Scientist: The target is a bacterial blue (type 1) copper domain-containing protein, possibly just one domain of it.

Target sequence: MNISAADDSFSPRTITIAKGSTVTWTNTGAMQHTVTADGGSFDTGLSPGANFSRTFTTAGTYPYYCRFHGAPGGVGMSGVITVMP

Starting nanobody, numbered sequentially along the chain: QVQLQESGGGLVQAGGSLRLSCATSTHISSLKFMAWFRQAPGKEREFVAVLDVDLGLTDYANSVKNRFTISRDNAKNTVYLQMNSLKPEDTAVYYCAAKRGRYGGRSSRGYYNWGQGTQVTVSS

In silico complex, binder last:
Amino acid sequence: MNISAADDSFSPRTITIAKGSTVTWTNTGAMQHTVTADGGSFDTGLSPGANFSRTFTTAGTYPYYCRFHGAPGGVGMSGVITVMP
Amino acid sequence: QVQLQESGGGLVQAGGSLRLSCATSTHISSLKFMAWFRQAPGKEREFVAVLDVDLGLTDYANSVKNRFTISRDNAKNTVYLQMNSLKPEDTAVYYCAAKRGRYGGRSSRGYYNWGQGTQVTVSS
Repeated sequence: MNISAADDSFSPRTITIAKGSTVTWTNTGAMQHTVTADGGSFDTGLSPGANFSRTFTTAGTYPYYCRFHGAPGGVGMSGVITVMP
Repeated sequence: QVQLQESGGGLVQAGGSLRLSCATSTHISSLKFMAWFRQAPGKEREFVAVLDVDLGLTDYANSVKNRFTISRDNAKNTVYLQMNSLKPEDTAVYYCAAKRGRYGGRSSRGYYNWGQGTQVTVSS
């Protein structure tokens, strides 16, 4: 499952995945980003052209944001990963 | 309160270089973002460059990318903006700002400590 981090957005912004799925973020834009969970479970840089992957094994909702362009609670550059029971 | 003091501004010809300094009254490691903004006459304050202190990451406005570099010297509690290949469009008052919050690093909202500014004038 792939998410593109472009300048000012994650695309797709919301995704629903099965337990054990791996999500890969790729920065396809020119700006520095991060992939930072609202709850703190992941927080990593995402430089232009770089990628970051995470496997989700626990059902739940994982809102996240870019530390530069967004904020917790779905503000600005942000997204949500939903992991099915 | 964090106190910030900019220095290093001045008059320079197009194509020239300047280095701005921002001295802080606290350890940089106690902050989450340090940033430079600028404001030209009749325009709104705009983002220039930011340093994410925890991750060591930097980001820039498109108009200055590859020409300006933000950096720091933790021992001197100072953040720098190296400005190369200056253009008349870079003429502005440059402000240093600091924030303890972990997000919104490119937004001027939430920066509660600002310096007084230093004038940069680039002549054609």

Colleague: Every structure and binding outcome here comes from computation rather than measurement.

Scientist: The first round changes the nanobody's glycine 56 to aspartate, in CDR2. What happens?

Colleague: It is predicted to leave binding about the same. The loop gains a negative charge, but neither version settles into a reliable position on the target, so there are no contacts to compare. The starting design remains the current lead.

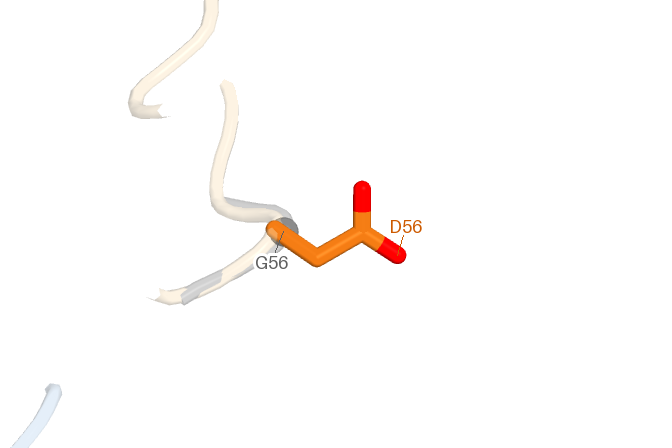
Glycine 56 to aspartate, with no target residue near enough to draw; close-ups show the old side chain in gray, the new one in orange and target residues in blue. Here and below, any dashes link polar atoms that lie close in one sampled model; the discussion ignores those that don't recur across predictions.

Scientist: What about phenylalanine 33 to valine, in CDR1?

Colleague: That is predicted to impair binding, so Phe33 stays. Valine offers less nonpolar surface than an aromatic ring, which may matter, though the docking is too uncertain to show a lost contact.

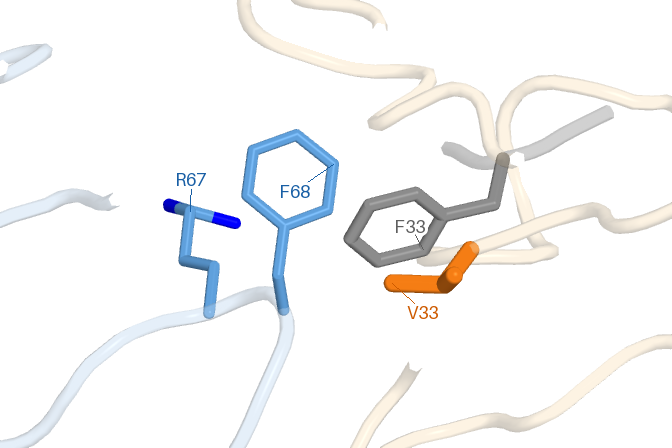
Phenylalanine 33 to valine, with the target's Arg67 and Phe68.

Scientist: Suppose leucine 55 to glutamate in CDR2 comes with glycine 104 to methionine in CDR3.

Colleague: Together they are predicted to impair binding and are dropped. One swaps a hydrophobic group for a charge, and the other adds bulk at a flexible spot. Without a dependable complex, neither can be singled out.

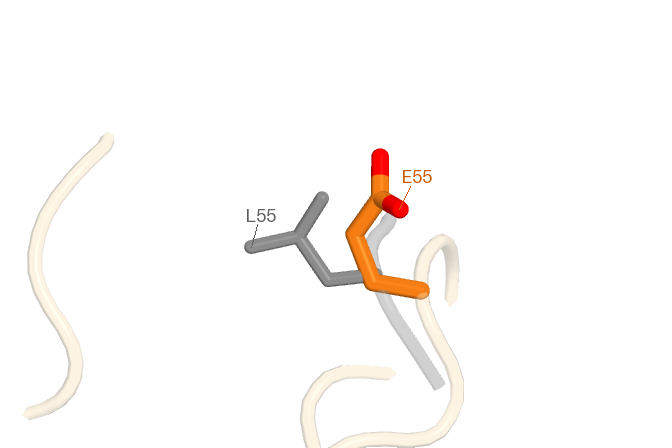
Leucine 55 to glutamate, with the old binder laid onto the new pose and no target residue within drawing range.

Scientist: And leucine 57 to phenylalanine, in CDR2?

Colleague: The prediction is impaired binding. Both residues are hydrophobic, so the ring's size or shape may be the difficulty, but no trustworthy contacts confirm that. Leu57 is retained.

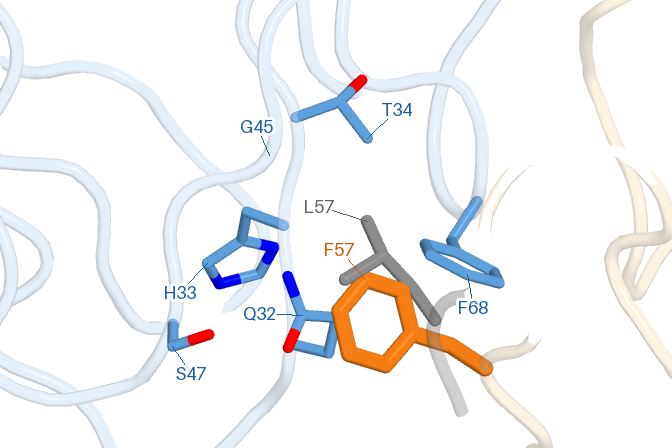
Leucine 57 to phenylalanine, with target residues including Gln32, His33, Thr34 and Phe68.

Scientist: How does glycine 105 to arginine fare in CDR3?

Colleague: It is also predicted to impair binding, and the glycine stays. The loop already carries several positive charges and may need glycine's flexibility. That is only an inference, since the nanobody's placement remains unresolved.

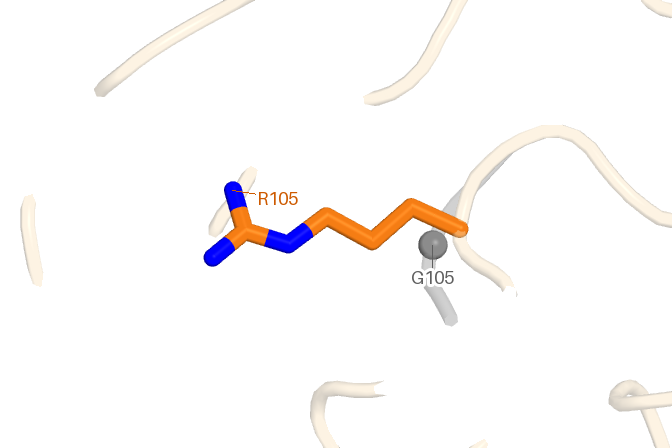
Glycine 105 to arginine, with the old binder laid onto the new pose and no target residue close enough to show.

Scientist: Next door, what does arginine 106 to proline do?

Colleague: Proline there is predicted to impair binding and is discarded. It removes a long, charged side chain and the backbone's hydrogen bond donor while stiffening CDR3. The uncertain models cannot say which matters.

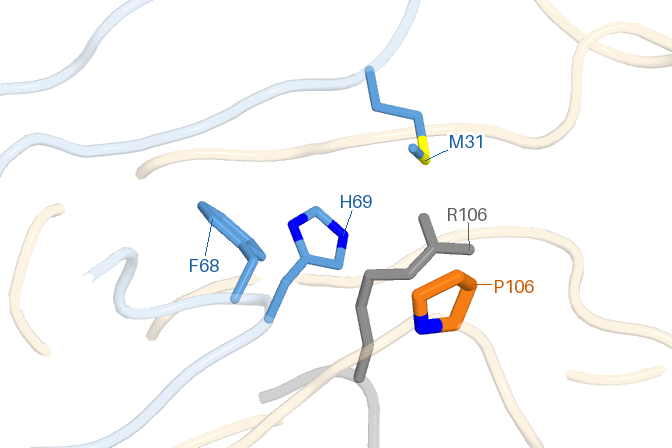
Arginine 106 to proline, with the target's Met31, Phe68 and His69.

Scientist: Take phenylalanine 33 to valine again, now with aspartate 59 to valine in CDR2.

Colleague: The pair is predicted to impair binding, so the current lead stands. Val33 was already unfavorable alone, and with no credible docking, this says little about Val59.

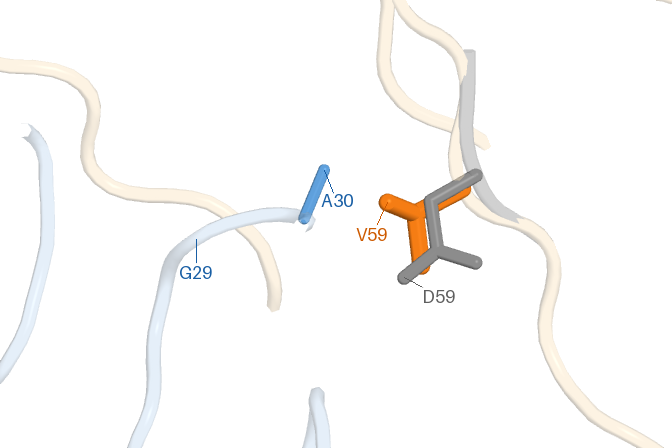
Aspartate 59 to valine, with the old binder laid onto the new pose, beside the target's Gly29 and Ala30.

Scientist: What of glycine 105 to proline together with arginine 106 to leucine?

Colleague: Those mutations are predicted to impair binding, and neither is kept. Both tested replacements of Gly105 restrict the backbone, but Arg106 also loses its charge here, and there are no reliable contacts to separate the effects.

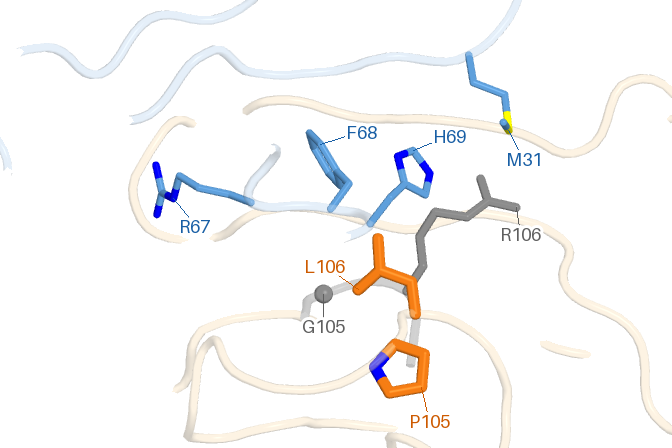
Glycine 105 to proline and arginine 106 to leucine, with the target's Met31, Arg67, Phe68 and His69.

Scientist: Consider leucine 55 to glycine in CDR2, plus arginine 102 to tyrosine in CDR3.

Colleague: This combination is predicted to impair binding and is set aside. It strips away a hydrophobic side chain and trades a positive charge for a ring. The complex stays ill defined, leaving the cause open.

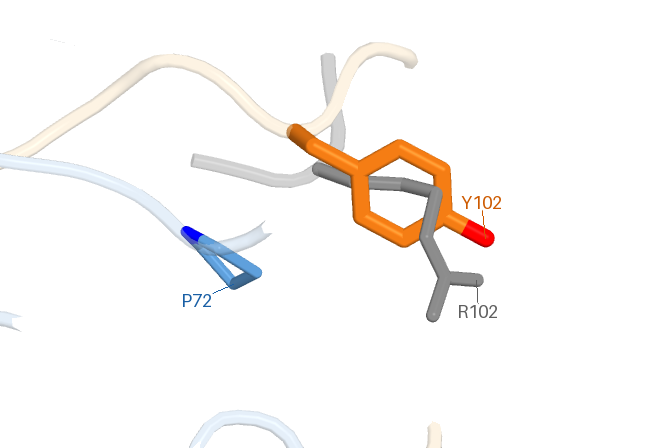
Arginine 102 to tyrosine, with the old binder laid onto the new pose, near the target's Pro72.

Scientist: And arginine 106 to lysine?

Colleague: Predicted binding is essentially unchanged, and Arg106 stays. Unlike proline, lysine preserves a long, positive side chain and an ordinary backbone, which may be why it is tolerated. The placement is still uncertain.

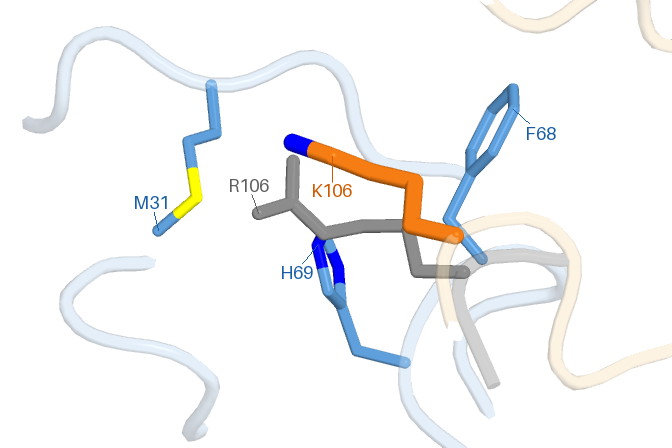
Arginine 106 to lysine, with the target's Met31, Phe68 and His69.

Scientist: Does threonine 58 to isoleucine, in CDR2, make a difference?

Colleague: It is predicted to have little effect on binding. Isoleucine keeps the branched shape while losing the hydroxyl, and neither version docks convincingly. The starting design is still the current lead.

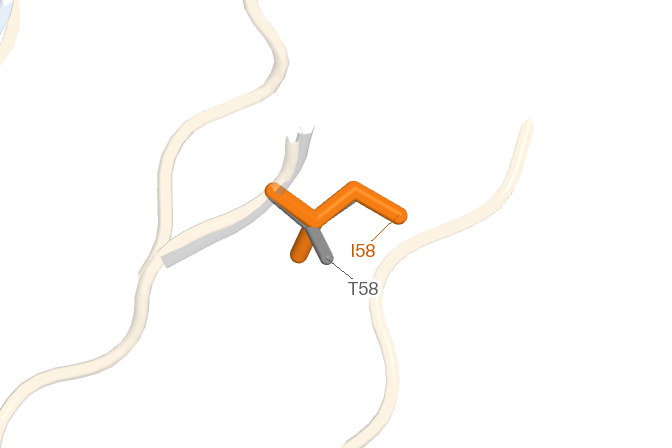
Threonine 58 to isoleucine, with no target residue near enough to draw.

Scientist: What happens with glycine 101 to leucine, in CDR3?

Colleague: That is predicted to improve binding, and it becomes the current lead. A defined complex now emerges, although Leu101 has no consistent contact with the target. Perhaps it steadies the loop, but the contacts do not explain the gain.

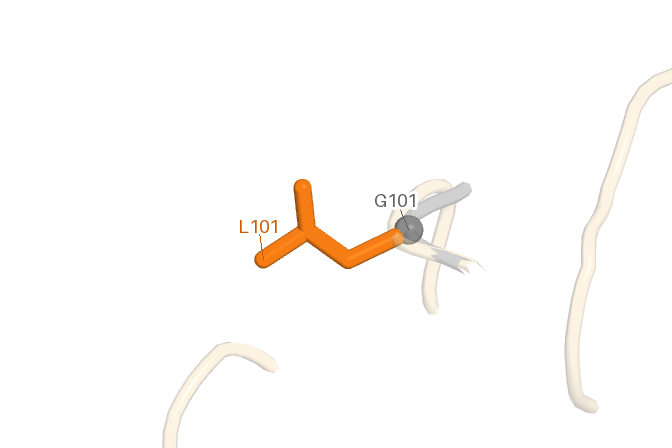
Glycine 101 to leucine, with no target residue within drawing range.

Scientist: On that background, how about aspartate 59 to tryptophan?

Colleague: It is predicted to impair binding severely. The nanobody's Asp59 hydrogen bonds to the backbone of the target's Gln32 and rests against Gln32 and Phe68. With tryptophan, the defined binding arrangement disappears. The large ring probably cannot fit or reproduce that bond, so Asp59 stays.

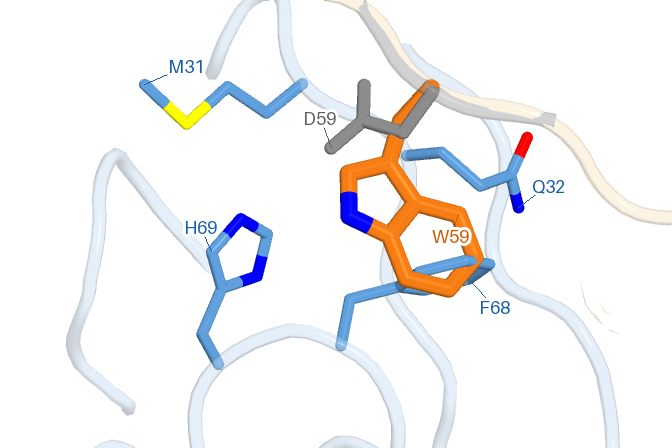
Aspartate 59 to tryptophan, with the variant laid onto the earlier design's pose, beside the target's Met31, Gln32, Phe68 and His69.

Scientist: Now aspartate 52 to leucine in CDR2, along with serine 108 to glutamate in CDR3?

Colleague: The pair is predicted to improve binding greatly, and both join the current lead. Asp52 lies against the target's Arg67 and Phe68, forming a salt bridge with Arg67. Leu52 gives up the bridge but still touches both, and its nonpolar surface plausibly suits the ring and arginine's hydrocarbon stem better. Position 108 makes no lasting target contact before or after.

Elsewhere, the nanobody's Arg102 gains packing and a backbone hydrogen bond with Arg67, while its Leu55 loses contact with that residue. Its Asp54 also ends up near the target's Asp43, a possible repulsion. Neither mutation is tested alone, so the credit cannot be divided.

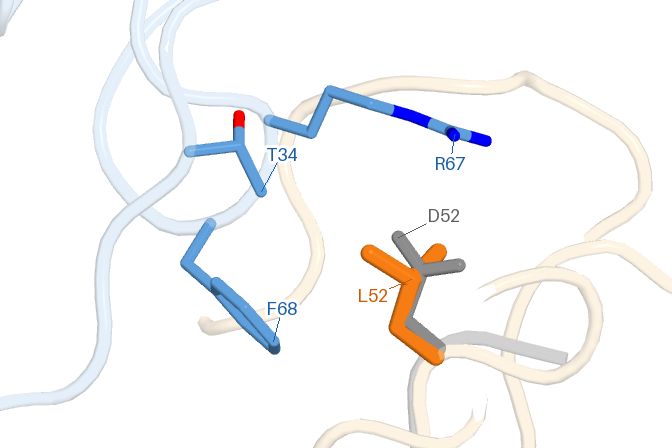
Aspartate 52 to leucine, with the target's Thr34, Arg67 and Phe68.

Scientist: What does threonine 58 to asparagine do?

Colleague: Binding is predicted to hold roughly level, so Thr58 remains. Threonine only grazes the target's Gln32, and asparagine brushes Gln32 and Phe68. Such marginal contact may explain why isoleucine also changed little.

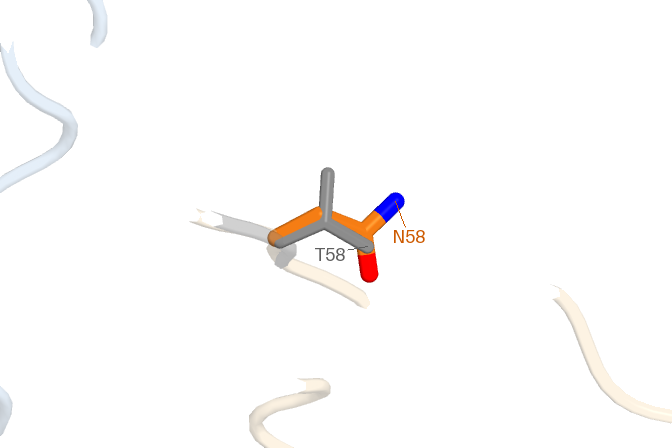
Threonine 58 to asparagine, with no target residue close enough to show.

Scientist: And lysine 99 to leucine, in CDR3?

Colleague: This mutation is predicted to improve binding and enters the current lead. Neither side chain touches the target consistently, so the effect may come through loop shape or reduced positive charge. The nanobody's Tyr103 now leans on the target's Arg67. However, its Asp59 loses contact with Phe68, its Arg102 loses a hydrogen bond to Tyr65, and its Gly105 loses a backbone bond with Arg67. That mixed exchange does not clearly account for the gain.

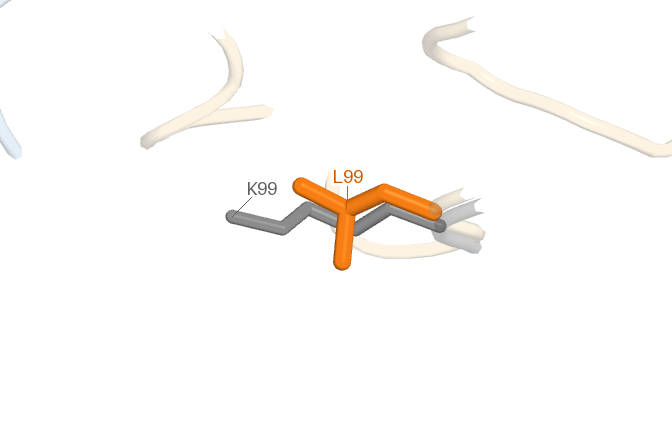
Lysine 99 to leucine, with no target residue near enough to draw.

Scientist: How about glycine 110 to leucine, also in CDR3?

Colleague: It is predicted to leave binding much as it is, and is not adopted. Position 110 has no persistent target contact either way. The nanobody's Gly105 regains its backbone bond with the target's Arg67, while Arg102 and Tyr103 stop packing against that residue, changes that may cancel.

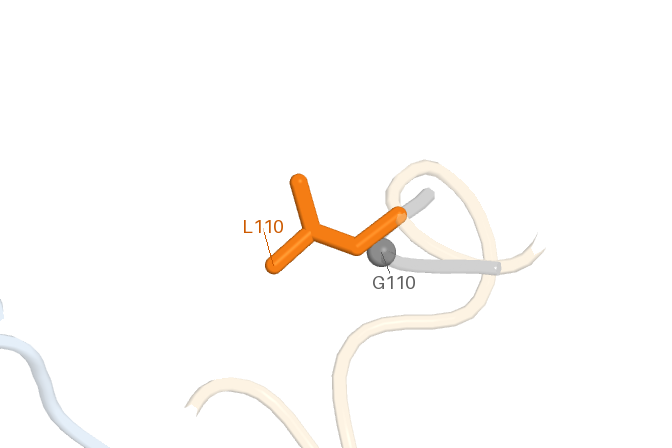
Glycine 110 to leucine, with no target residue within drawing range.

Scientist: Which design comes out best overall?

Colleague: The one carrying Leu52, Leu99, Leu101 and Glu108. It is predicted to bind far better than the start, with a confidently modelled interface.

Final sequence: QVQLQESGGGLVQAGGSLRLSCATSTHISSLKFMAWFRQAPGKEREFVAVLLVDLGLTDYANSVKNRFTISRDNAKNTVYLQMNSLKPEDTAVYYCAALRLRYGGRSERGYYNWGQGTQVTVSS

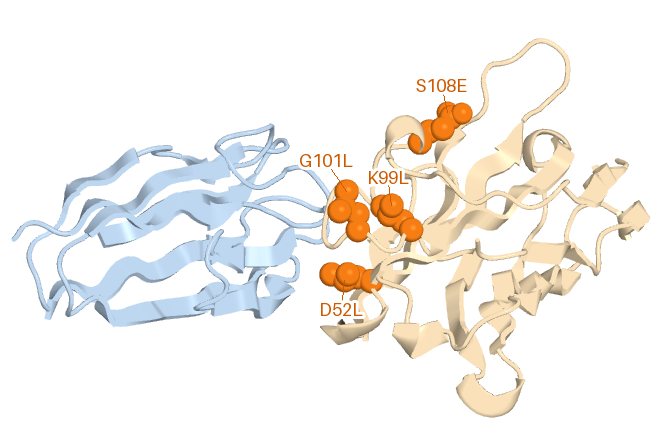
The whole final complex, with the target in pale blue, the nanobody in pale orange and side chains that differ from the start as orange spheres.

Scientist: So what does this target want from a binder?

Colleague: The predictions favor nonpolar cover around the target's exposed loop residues Arg67 and Phe68. The nanobody's Phe33 and Leu52 touch both, and its Val50 and Leu57 add to the packing on Phe68. Its aromatic Tyr103 spans the target's Tyr65, Arg67, Ala71 and Pro72.

Polar contacts surround that core. The nanobody's Asp54 forms a salt bridge with Arg67, and its Arg102 with Asp43, though each also sits near a like charge. The backbones of Arg102 and Gly104 hydrogen bond with the target's Arg67, and that of Arg106 with Phe68. The nanobody's small, polar Asp59 and framework Lys65 bond to the backbones of Gln32 and Ala30, respectively.

The predictions also favor leucine at nanobody positions 99 and 101, probably for indirect reasons. Above all, they argue against tryptophan at 59. More tentatively, because these were tried before any reliable complex appeared, they discourage valine at 33, phenylalanine at 57, arginine at 105 and proline at 106.